Mutating a nanobody against a Campylobacter metallophosphoesterase

The surface this nanobody covers on its target, a Campylobacter metallophosphoesterase, is made of helices and loops that mix acidic side chains with aromatic and other nonpolar ones. All structures and binding outcomes here are computed predictions, and none comes from an experiment.

Target sequence: MSVYLCSDLHGDFKGFKRLLDKVAFKPNSNKIYILGDIIDRGKENIALLEYIMSLYESGCASVIKGNHELFLERYLRGELSSKQWSAWGGFGTFNELCKLSSHQKARIFDFVSTLPHFIELEAASKPCVLTHAGLMADFLVENNGKISVLKSLQKALNFDEFEFLISPDIHYMSHAELARLDKYLFVGHVPTFQLDINGQNYIIKNEFYTDLDSGSGYSGGRVCALRLDDMKEFYA

Starting nanobody: EVQLVESGGGLVQTGDSLRLSCAASGSNLEFVSTAWFRQAPGKQRELVARVSFDDDTKYADFAKVRFTISRDTAKQTVYLQMSSLRPEDTAVYYCAVLYDHRRYWGQGTQVTVSS

Backbone model:
Amino acid sequence: MSVYLCSDLHGDFKGFKRLLDKVAFKPNSNKIYILGDIIDRGKENIALLEYIMSLYESGCASVIKGNHELFLERYLRGELSSKQWSAWGGFGTFNELCKLSSHQKARIFDFVSTLPHFIELEAASKPCVLTHAGLMADFLVENNGKISVLKSLQKALNFDEFEFLISPDIHYMSHAELARLDKYLFVGHVPTFQLDINGQNYIIKNEFYTDLDSGSGYSGGRVCALRLDDMKEFYA
Amino acid sequence: EVQLVESGGGLVQTGDSLRLSCAASGSNLEFVSTAWFRQAPGKQRELVARVSFDDDTKYADFAKVRFTISRDTAKQTVYLQMSSLRPEDTAVYYCAVLYDHRRYWGQGTQVTVSS
Repeated sequence: MSVYLCSDLHGDFKGFKRLLDKVAFKPNSNKIYILGDIIDRGKENIALLEYIMSLYESGCASVIKGNHELFLERYLRGELSSKQWSAWGGFGTFNELCKLSSHQKARIFDFVSTLPHFIELEAASKPCVLTHAGLMADFLVENNGKISVLKSLQKALNFDEFEFLISPDIHYMSHAELARLDKYLFVGHVPTFQLDINGQNYIIKNEFYTDLDSGSGYSGGRVCALRLDDMKEFYA
Repeated sequence: EVQLVESGGGLVQTGDSLRLSCAASGSNLEFVSTAWFRQAPGKQRELVARVSFDDDTKYADFAKVRFTISRDTAKQTVYLQMSSLRPEDTAVYYCAVLYDHRRYWGQGTQVTVSS
């Protein structure tokens, strides 16, 4: 029973299908967690979202809300214009969405508006936390020299959902701060080519967290999966 | 390159008002999130207020009534209007912008509120 993580698919439906084929994904016995940003920038944004909704409905996928799902939600609430959304890569998704019936839009709205912002699970007999972007450095909850990851995420979320979903802070926190975290994190949002000194699009693992955004939606990027059972990386 | 320059700080008395300005270059404020933070001596930096690219605003609890964040995208400037100032508002105030997955900070401007 293998458990997989992926993130930031950004409308790369063909890449996602190749990834599932490469890992021989079995919907009846495998589980995949998608750490947000299914849509925007890519060519098949709504088709990919609906496919993932079907995997969710069959029980083999779980989805964490990303900032691009928030943009879709706010657009459907009338709180974000298509121009504003396009500035963040939403032009293609907007055009695809406009072709849908009101009933299809309502199903999508219900899905994205109820997504969890983080999930705790166990990997290698240790608790870890899945979230889209990571911690906000100004919202850490400390107790006796330790940082509570769950309370810190909740405090940031309670303040500002948008800032929570786009915060890059985990990548710039000091080693001393990261060493005080009480749980390991898996995140996406910031593509690894922006963090890697050589500009490469590989999963980045360190002692305290893993970044799963291998740059899909950007030129030269790709989709990836991490198998939690053995931390094996797959690229498509 | 993104650059932020704060101005408008100074020494004022309890009850006074003060307007801080943050001039931005190297980014377009119309499409980014901008915030004011503050740091008092010996304390951790804390968020004061944020205005998003869609003009949504958020305030820390201490700022909700007395402070107003705004922006002028034509002038590429973000403002913090502070009223009914108290000694506990004494801090260095920093402007920040989140652009291309990184936070950029200004040099800060000192606000000192005397009794």

Residues are numbered sequentially along each chain, not by an antibody scheme. Each variant mutates the best design so far, initially the starting nanobody.

What does R103I do, given that the binder's Arg103, in CDR3, forms salt bridges with target Glu163 and Asp169? It is predicted to be severely damaging and is dropped. No reliable bound arrangement emerges, plausibly because isoleucine offers these acids neither charge nor hydrogen bonds.

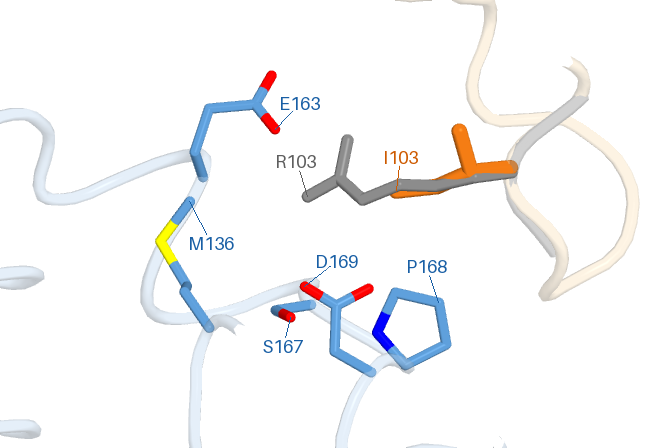
R103I is overlaid on the earlier pose, with the old side chain gray, the new one orange and target residues, including Glu163 and Asp169, blue. Each close-up shows one of several predicted models, with close polar atoms joined by dashes; a bond that most other predictions lack is treated as absent in the text.

How do F31W and D100T fare together? Phe31 in CDR1 rests against target Ala87, and Asp100 in CDR3 hydrogen-bonds to target Gln194. The pair is predicted to be deleterious and is not kept. Trp31 adds target Lys83 and binder Arg102 meets target Tyr172, but Thr100 only grazes Gln194. The lost hydrogen bond may matter, though either mutation could be responsible.

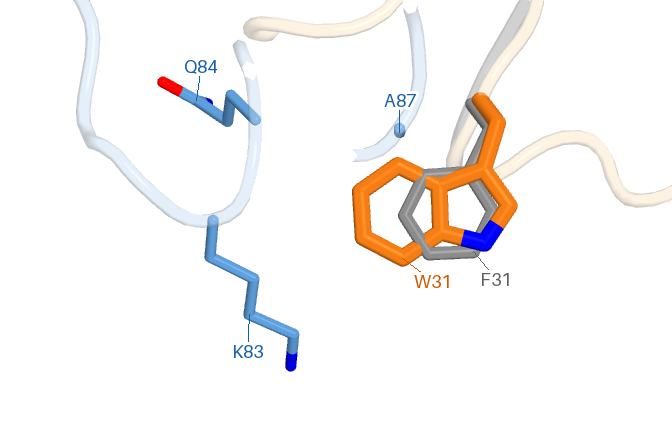
F31W is shown beside target Lys83, Gln84 and Ala87.

What follows from F53Y in CDR2, where Phe53 lies against target Phe71, Leu80, Gln84 and Phe162? This variant is predicted to be advantageous and becomes the best design so far. Tyr53 exchanges Phe71 for target Trp88 and hydrogen-bonds to target Arg74. A ring with a polar tip seems to suit this site, even though binder Asp54 loses its salt bridge to Arg74 and binder Asp100 its hydrogen bond to target Gln194.

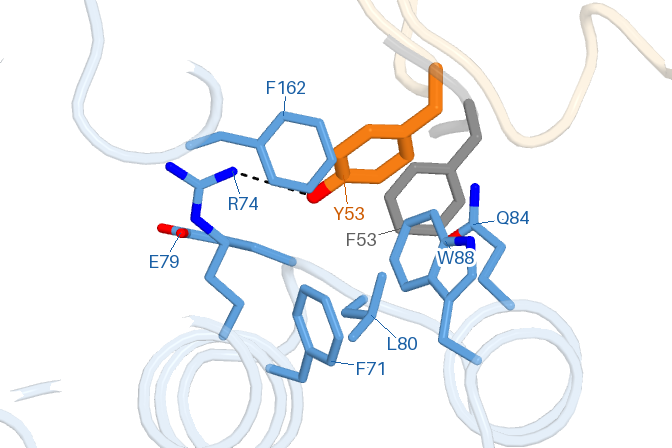
F53Y is shown among target Arg74, Leu80, Gln84, Trp88 and Phe162.

Does D100E matter, now that binder Asp100 only brushes target Gln194? The prediction is neutral, so aspartate stays. The longer glutamate remains just as peripheral, which may explain the indifference.

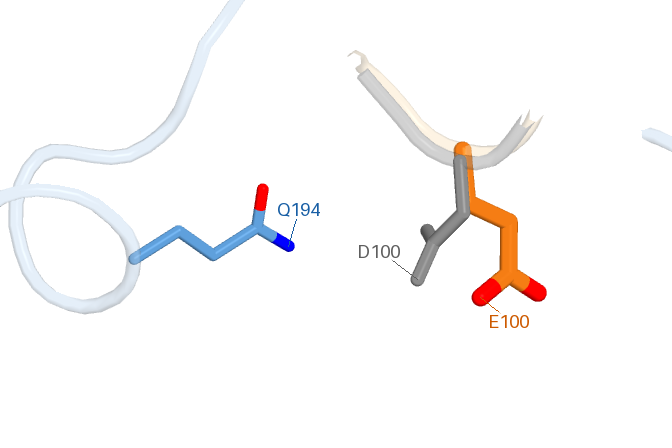
D100E appears with target Gln194.

What happens with R103N, when binder Arg103 now pairs with target Asp169 alone? A strongly deleterious effect is predicted, and arginine stays. Asn103 hydrogen-bonds to Asp169, but a short, uncharged amide is apparently a poor substitute for a salt bridge.

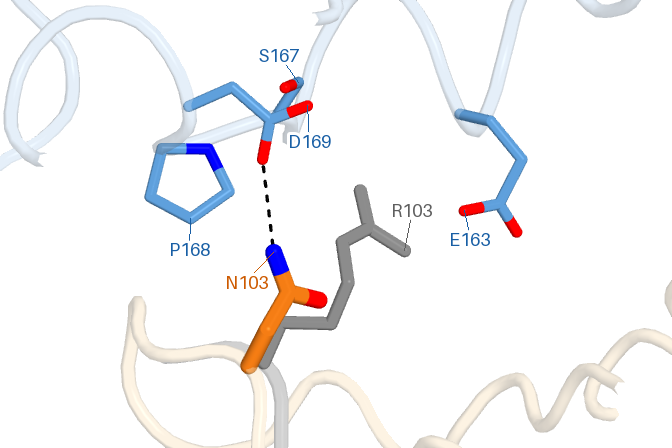
R103N appears near target Glu163, Pro168 and Asp169.

How does CDR3 respond to L98F with R103D? Its Leu98 touches target Ile166 and Pro168, while its Arg103 pairs with target Asp169. The combination is predicted to be highly damaging and is discarded. The complex cannot be modelled with confidence. Aspartate probably repels the nearby acids, but the cost of phenylalanine cannot be separated out.

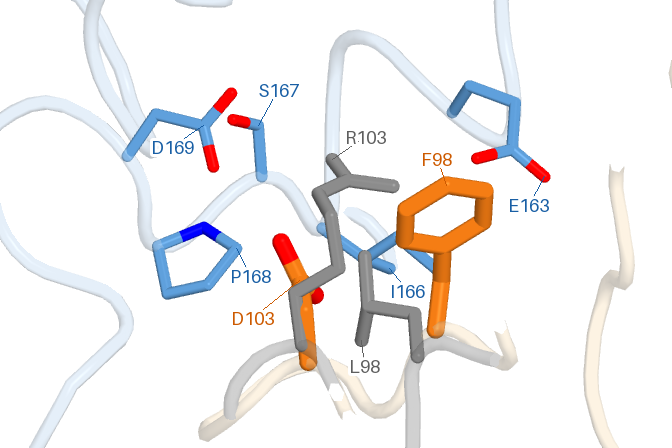
L98F and R103D are overlaid on the earlier pose near target Ile166, Pro168 and Asp169.

What about H101V? His101 in CDR3 contacts target His189, Val190, Pro191 and Gln194, hydrogen-bonding to the last. Valine is predicted to be very deleterious, so histidine remains. Of those partners only Val190 is left, suggesting that a small branched side chain cannot span this patch as the polar ring does.

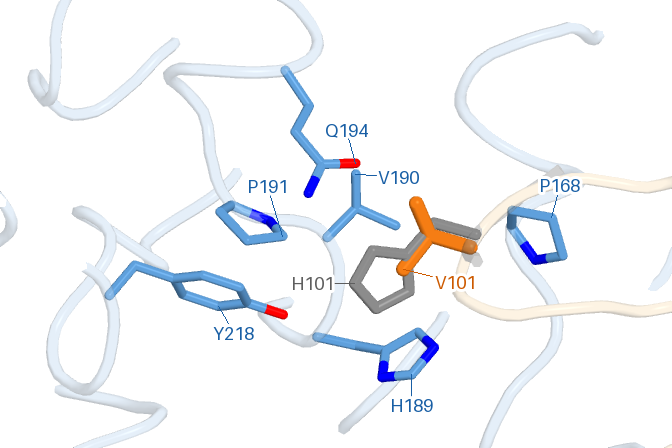
H101V is shown with target His189, Val190, Pro191 and Gln194.

What comes of combining R50W and S52G in CDR2? Binder Arg50 forms a salt bridge with target Asp160 and touches target Glu163, while binder Ser52 skims target Phe162. The pair is predicted to be beneficial, and both mutations are carried forward. Trp50 lies along target Phe159, Asp160 and Glu163, hydrogen-bonding to Glu163, and Gly52 makes no lasting contact. The broad ring may help, or glycine may free space or relax the backbone; neither is tested alone.

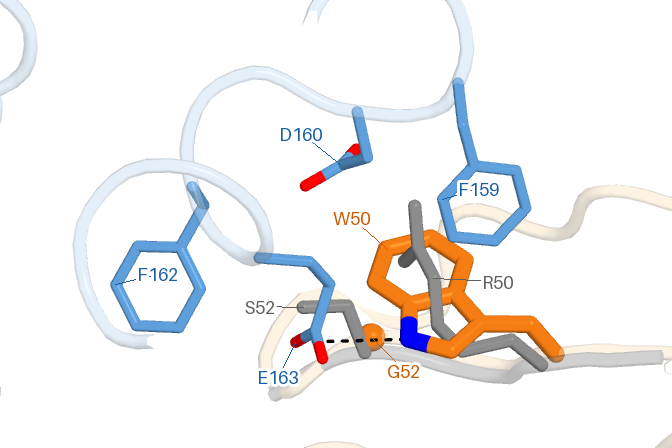
R50W and S52G appear beside target Phe159, Asp160, Phe162 and Glu163.

What if W50D replaces that ring against target Phe159, Asp160 and Glu163? It is predicted to be tolerated, with no real change, and tryptophan stays. Asp50 still touches Phe159 but brings negative charge close to both acids. The contacts do not readily explain this tolerance, which suggests the preceding gain does not require tryptophan itself.

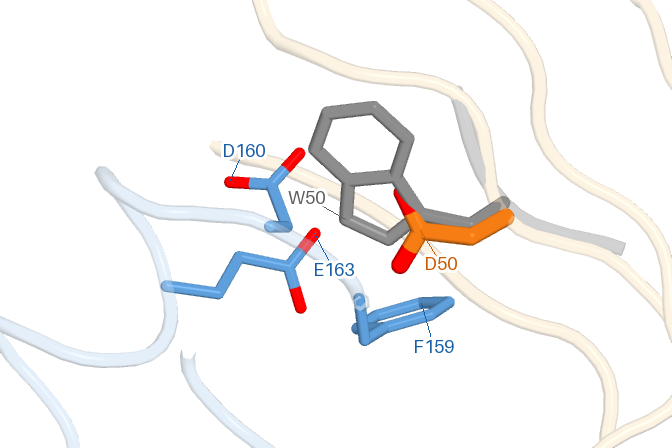
W50D is shown with target Phe159, Asp160 and Glu163.

Where does R103T lead, starting from binder Arg103's salt bridge to target Asp169? The mutation is predicted to be severely deleterious and is set aside. It yields no dependable pose; threonine, though polar, presumably lacks the reach and charge this site favors.

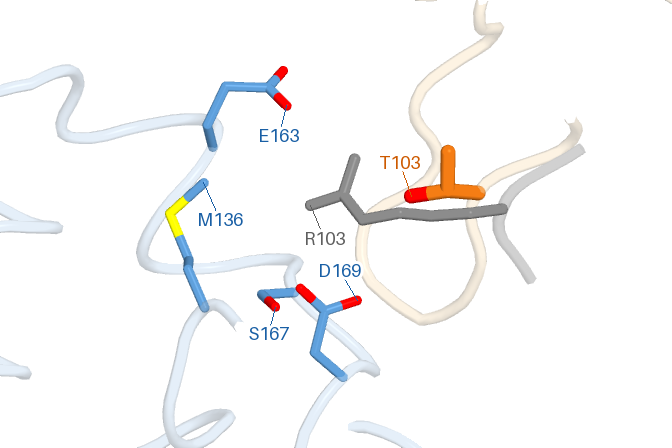
R103T is overlaid on the earlier pose near target Glu163 and Asp169.

What is the effect of Y53S, where binder Tyr53 hydrogen-bonds to target Arg74 and nestles among target Leu80, Gln84, Trp88 and Phe162? Serine is predicted to be damaging, so tyrosine is retained. Only a faint contact with Trp88 survives, implying that a hydroxyl is of little use without the ring that positions it.

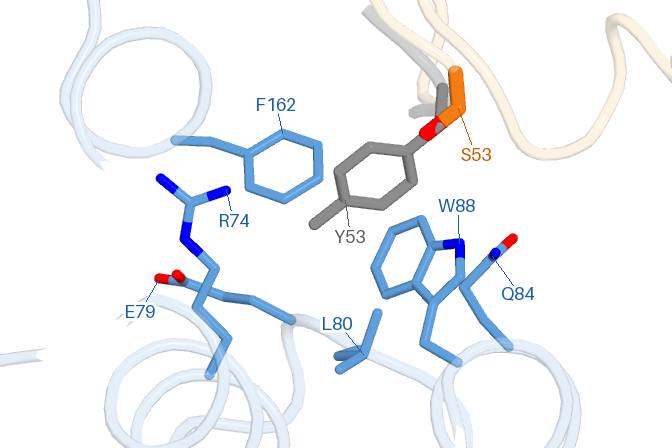
Y53S appears among target Arg74, Leu80, Trp88 and Phe162.

Does R102K make a difference in CDR3, where Arg102 lightly touches target Pro168 and Tyr172? It is predicted to be neutral and is not adopted. Lysine keeps the charge and the same glancing contacts, so the target probably meets much the same surface.

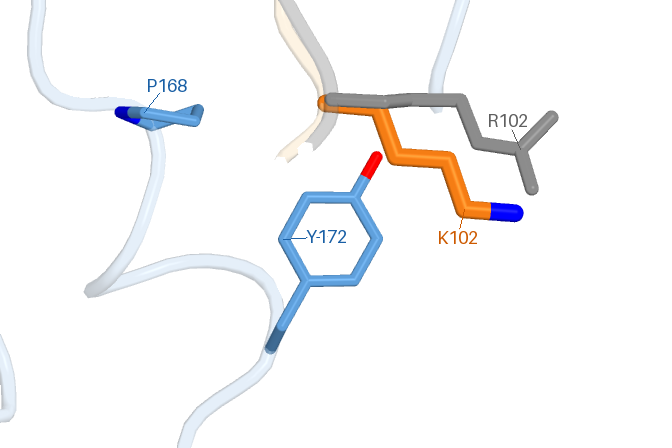
R102K is shown beside target Pro168 and Tyr172.

How does L98R fare, with binder Leu98 resting on target Ile166 and Pro168? A deleterious effect is predicted, and the variant is dropped. Arg98 gains salt bridges to target Glu163 and Asp169 and keeps Pro168, but loses Ile166. Nonpolar contact may be worth more here than a second positive charge near binder Arg103.

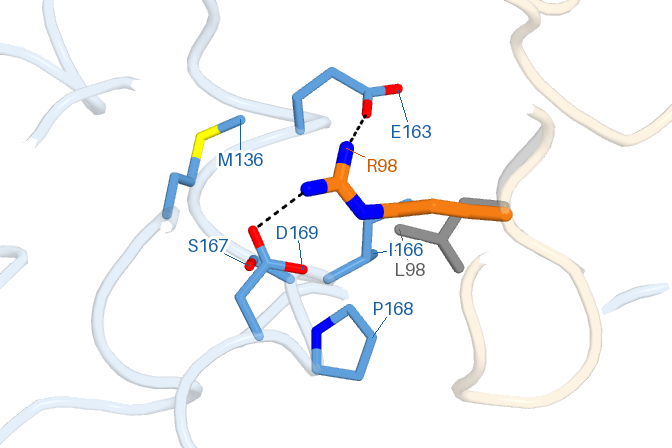
L98R appears with target Glu163, Ile166, Pro168 and Asp169.

What does F31W do alone, now that binder Phe31 touches target Gln84 and Ala87? It is predicted to be tolerated without benefit, so phenylalanine stays. Trp31 trades Ala87 for target Lys83, apparently an even exchange. This points toward D100T as the earlier pair's liability, although the surrounding design has changed.

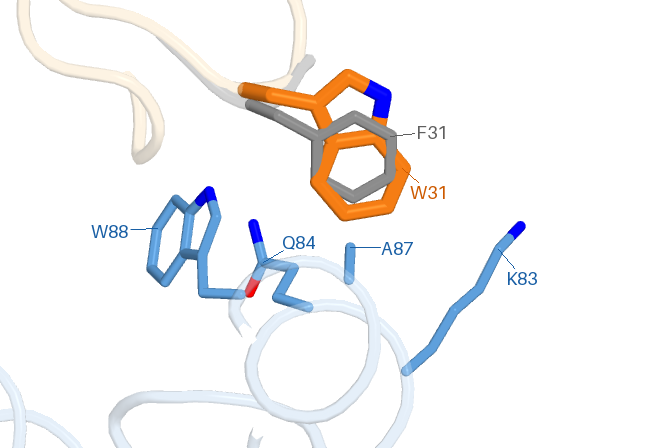
F31W is shown near target Lys83, Gln84, Ala87 and Trp88.

What results from D100E with R103Y? Binder Asp100 grazes target Gln194, and binder Arg103 pairs with target Asp169. Together the mutations are predicted to be damaging, and neither is kept. Glu100 stays marginal, Tyr103 touches target Pro168 and hydrogen-bonds to Asp169, and framework Phe37 loses contact with target Asp138. Since D100E alone is neutral in an earlier design, losing arginine is the likelier cause.

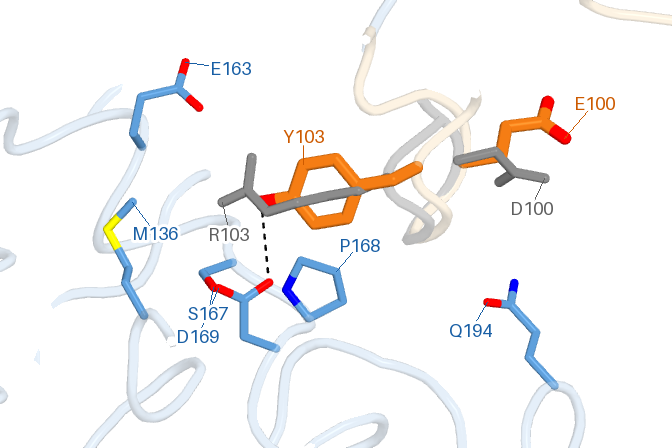
R103Y and D100E appear with target Pro168, Asp169 and Gln194.

And Y53N, at the binder tyrosine that engages target Arg74, Leu80, Gln84, Trp88 and Phe162? Asparagine is predicted to be deleterious and is rejected. Like serine, it retains just a slight contact with Trp88, again suggesting that polarity cannot replace aromatic bulk here.

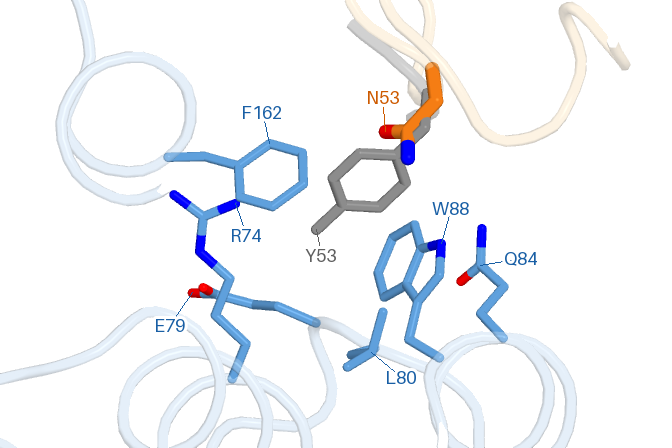
Y53N is shown among target Arg74, Gln84, Trp88 and Phe162.

What does L98I change, where binder Leu98 meets target Ile166 and Pro168? It is predicted to be advantageous and is kept. Ile98 holds both partners, while binder His101 gains a hydrogen bond to the backbone of target His189. Branching nearer the main chain may settle CDR3 while preserving nonpolar contact.

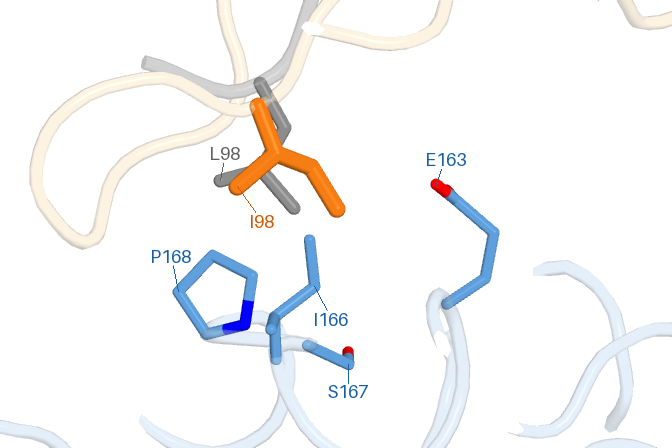
L98I appears beside target Ile166 and Pro168.

The best design overall carries R50W, S52G, F53Y and L98I, which together are predicted to be strongly beneficial relative to the start.

Final nanobody: EVQLVESGGGLVQTGDSLRLSCAASGSNLEFVSTAWFRQAPGKQRELVAWVGYDDDTKYADFAKVRFTISRDTAKQTVYLQMSSLRPEDTAVYYCAVIYDHRRYWGQGTQVTVSS

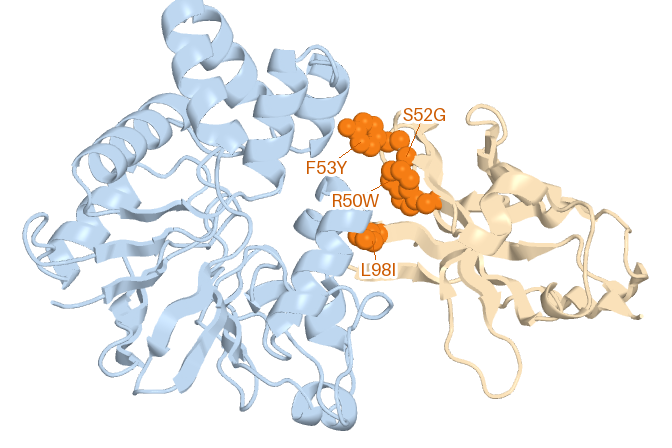
The final complex is shown with the target pale blue, the binder pale orange and side chains that differ from the start as orange spheres.

Against this target, the predictions favor arginine at binder position 103 to pair with target Asp169, histidine at 101 to span target His189 through Gln194, and tyrosine at 53 to fill the patch around target Trp88 and Phe162 while reaching Arg74. Binder position 98 does best with a branched nonpolar side chain, isoleucine ahead of leucine. Binder Trp50 and Gly52 are favored as a pair, though aspartate serves about as well at 50. In the framework, the untested Phe37 and Arg45 meet target Asp138, and the binder's Leu47 meets target Phe159.

Conservative swaps at binder positions 31, 100 and 102 change little. The predictions argue against replacing Arg103, shrinking the rings at 53 or 101, or putting arginine at 98, even though it adds salt bridges.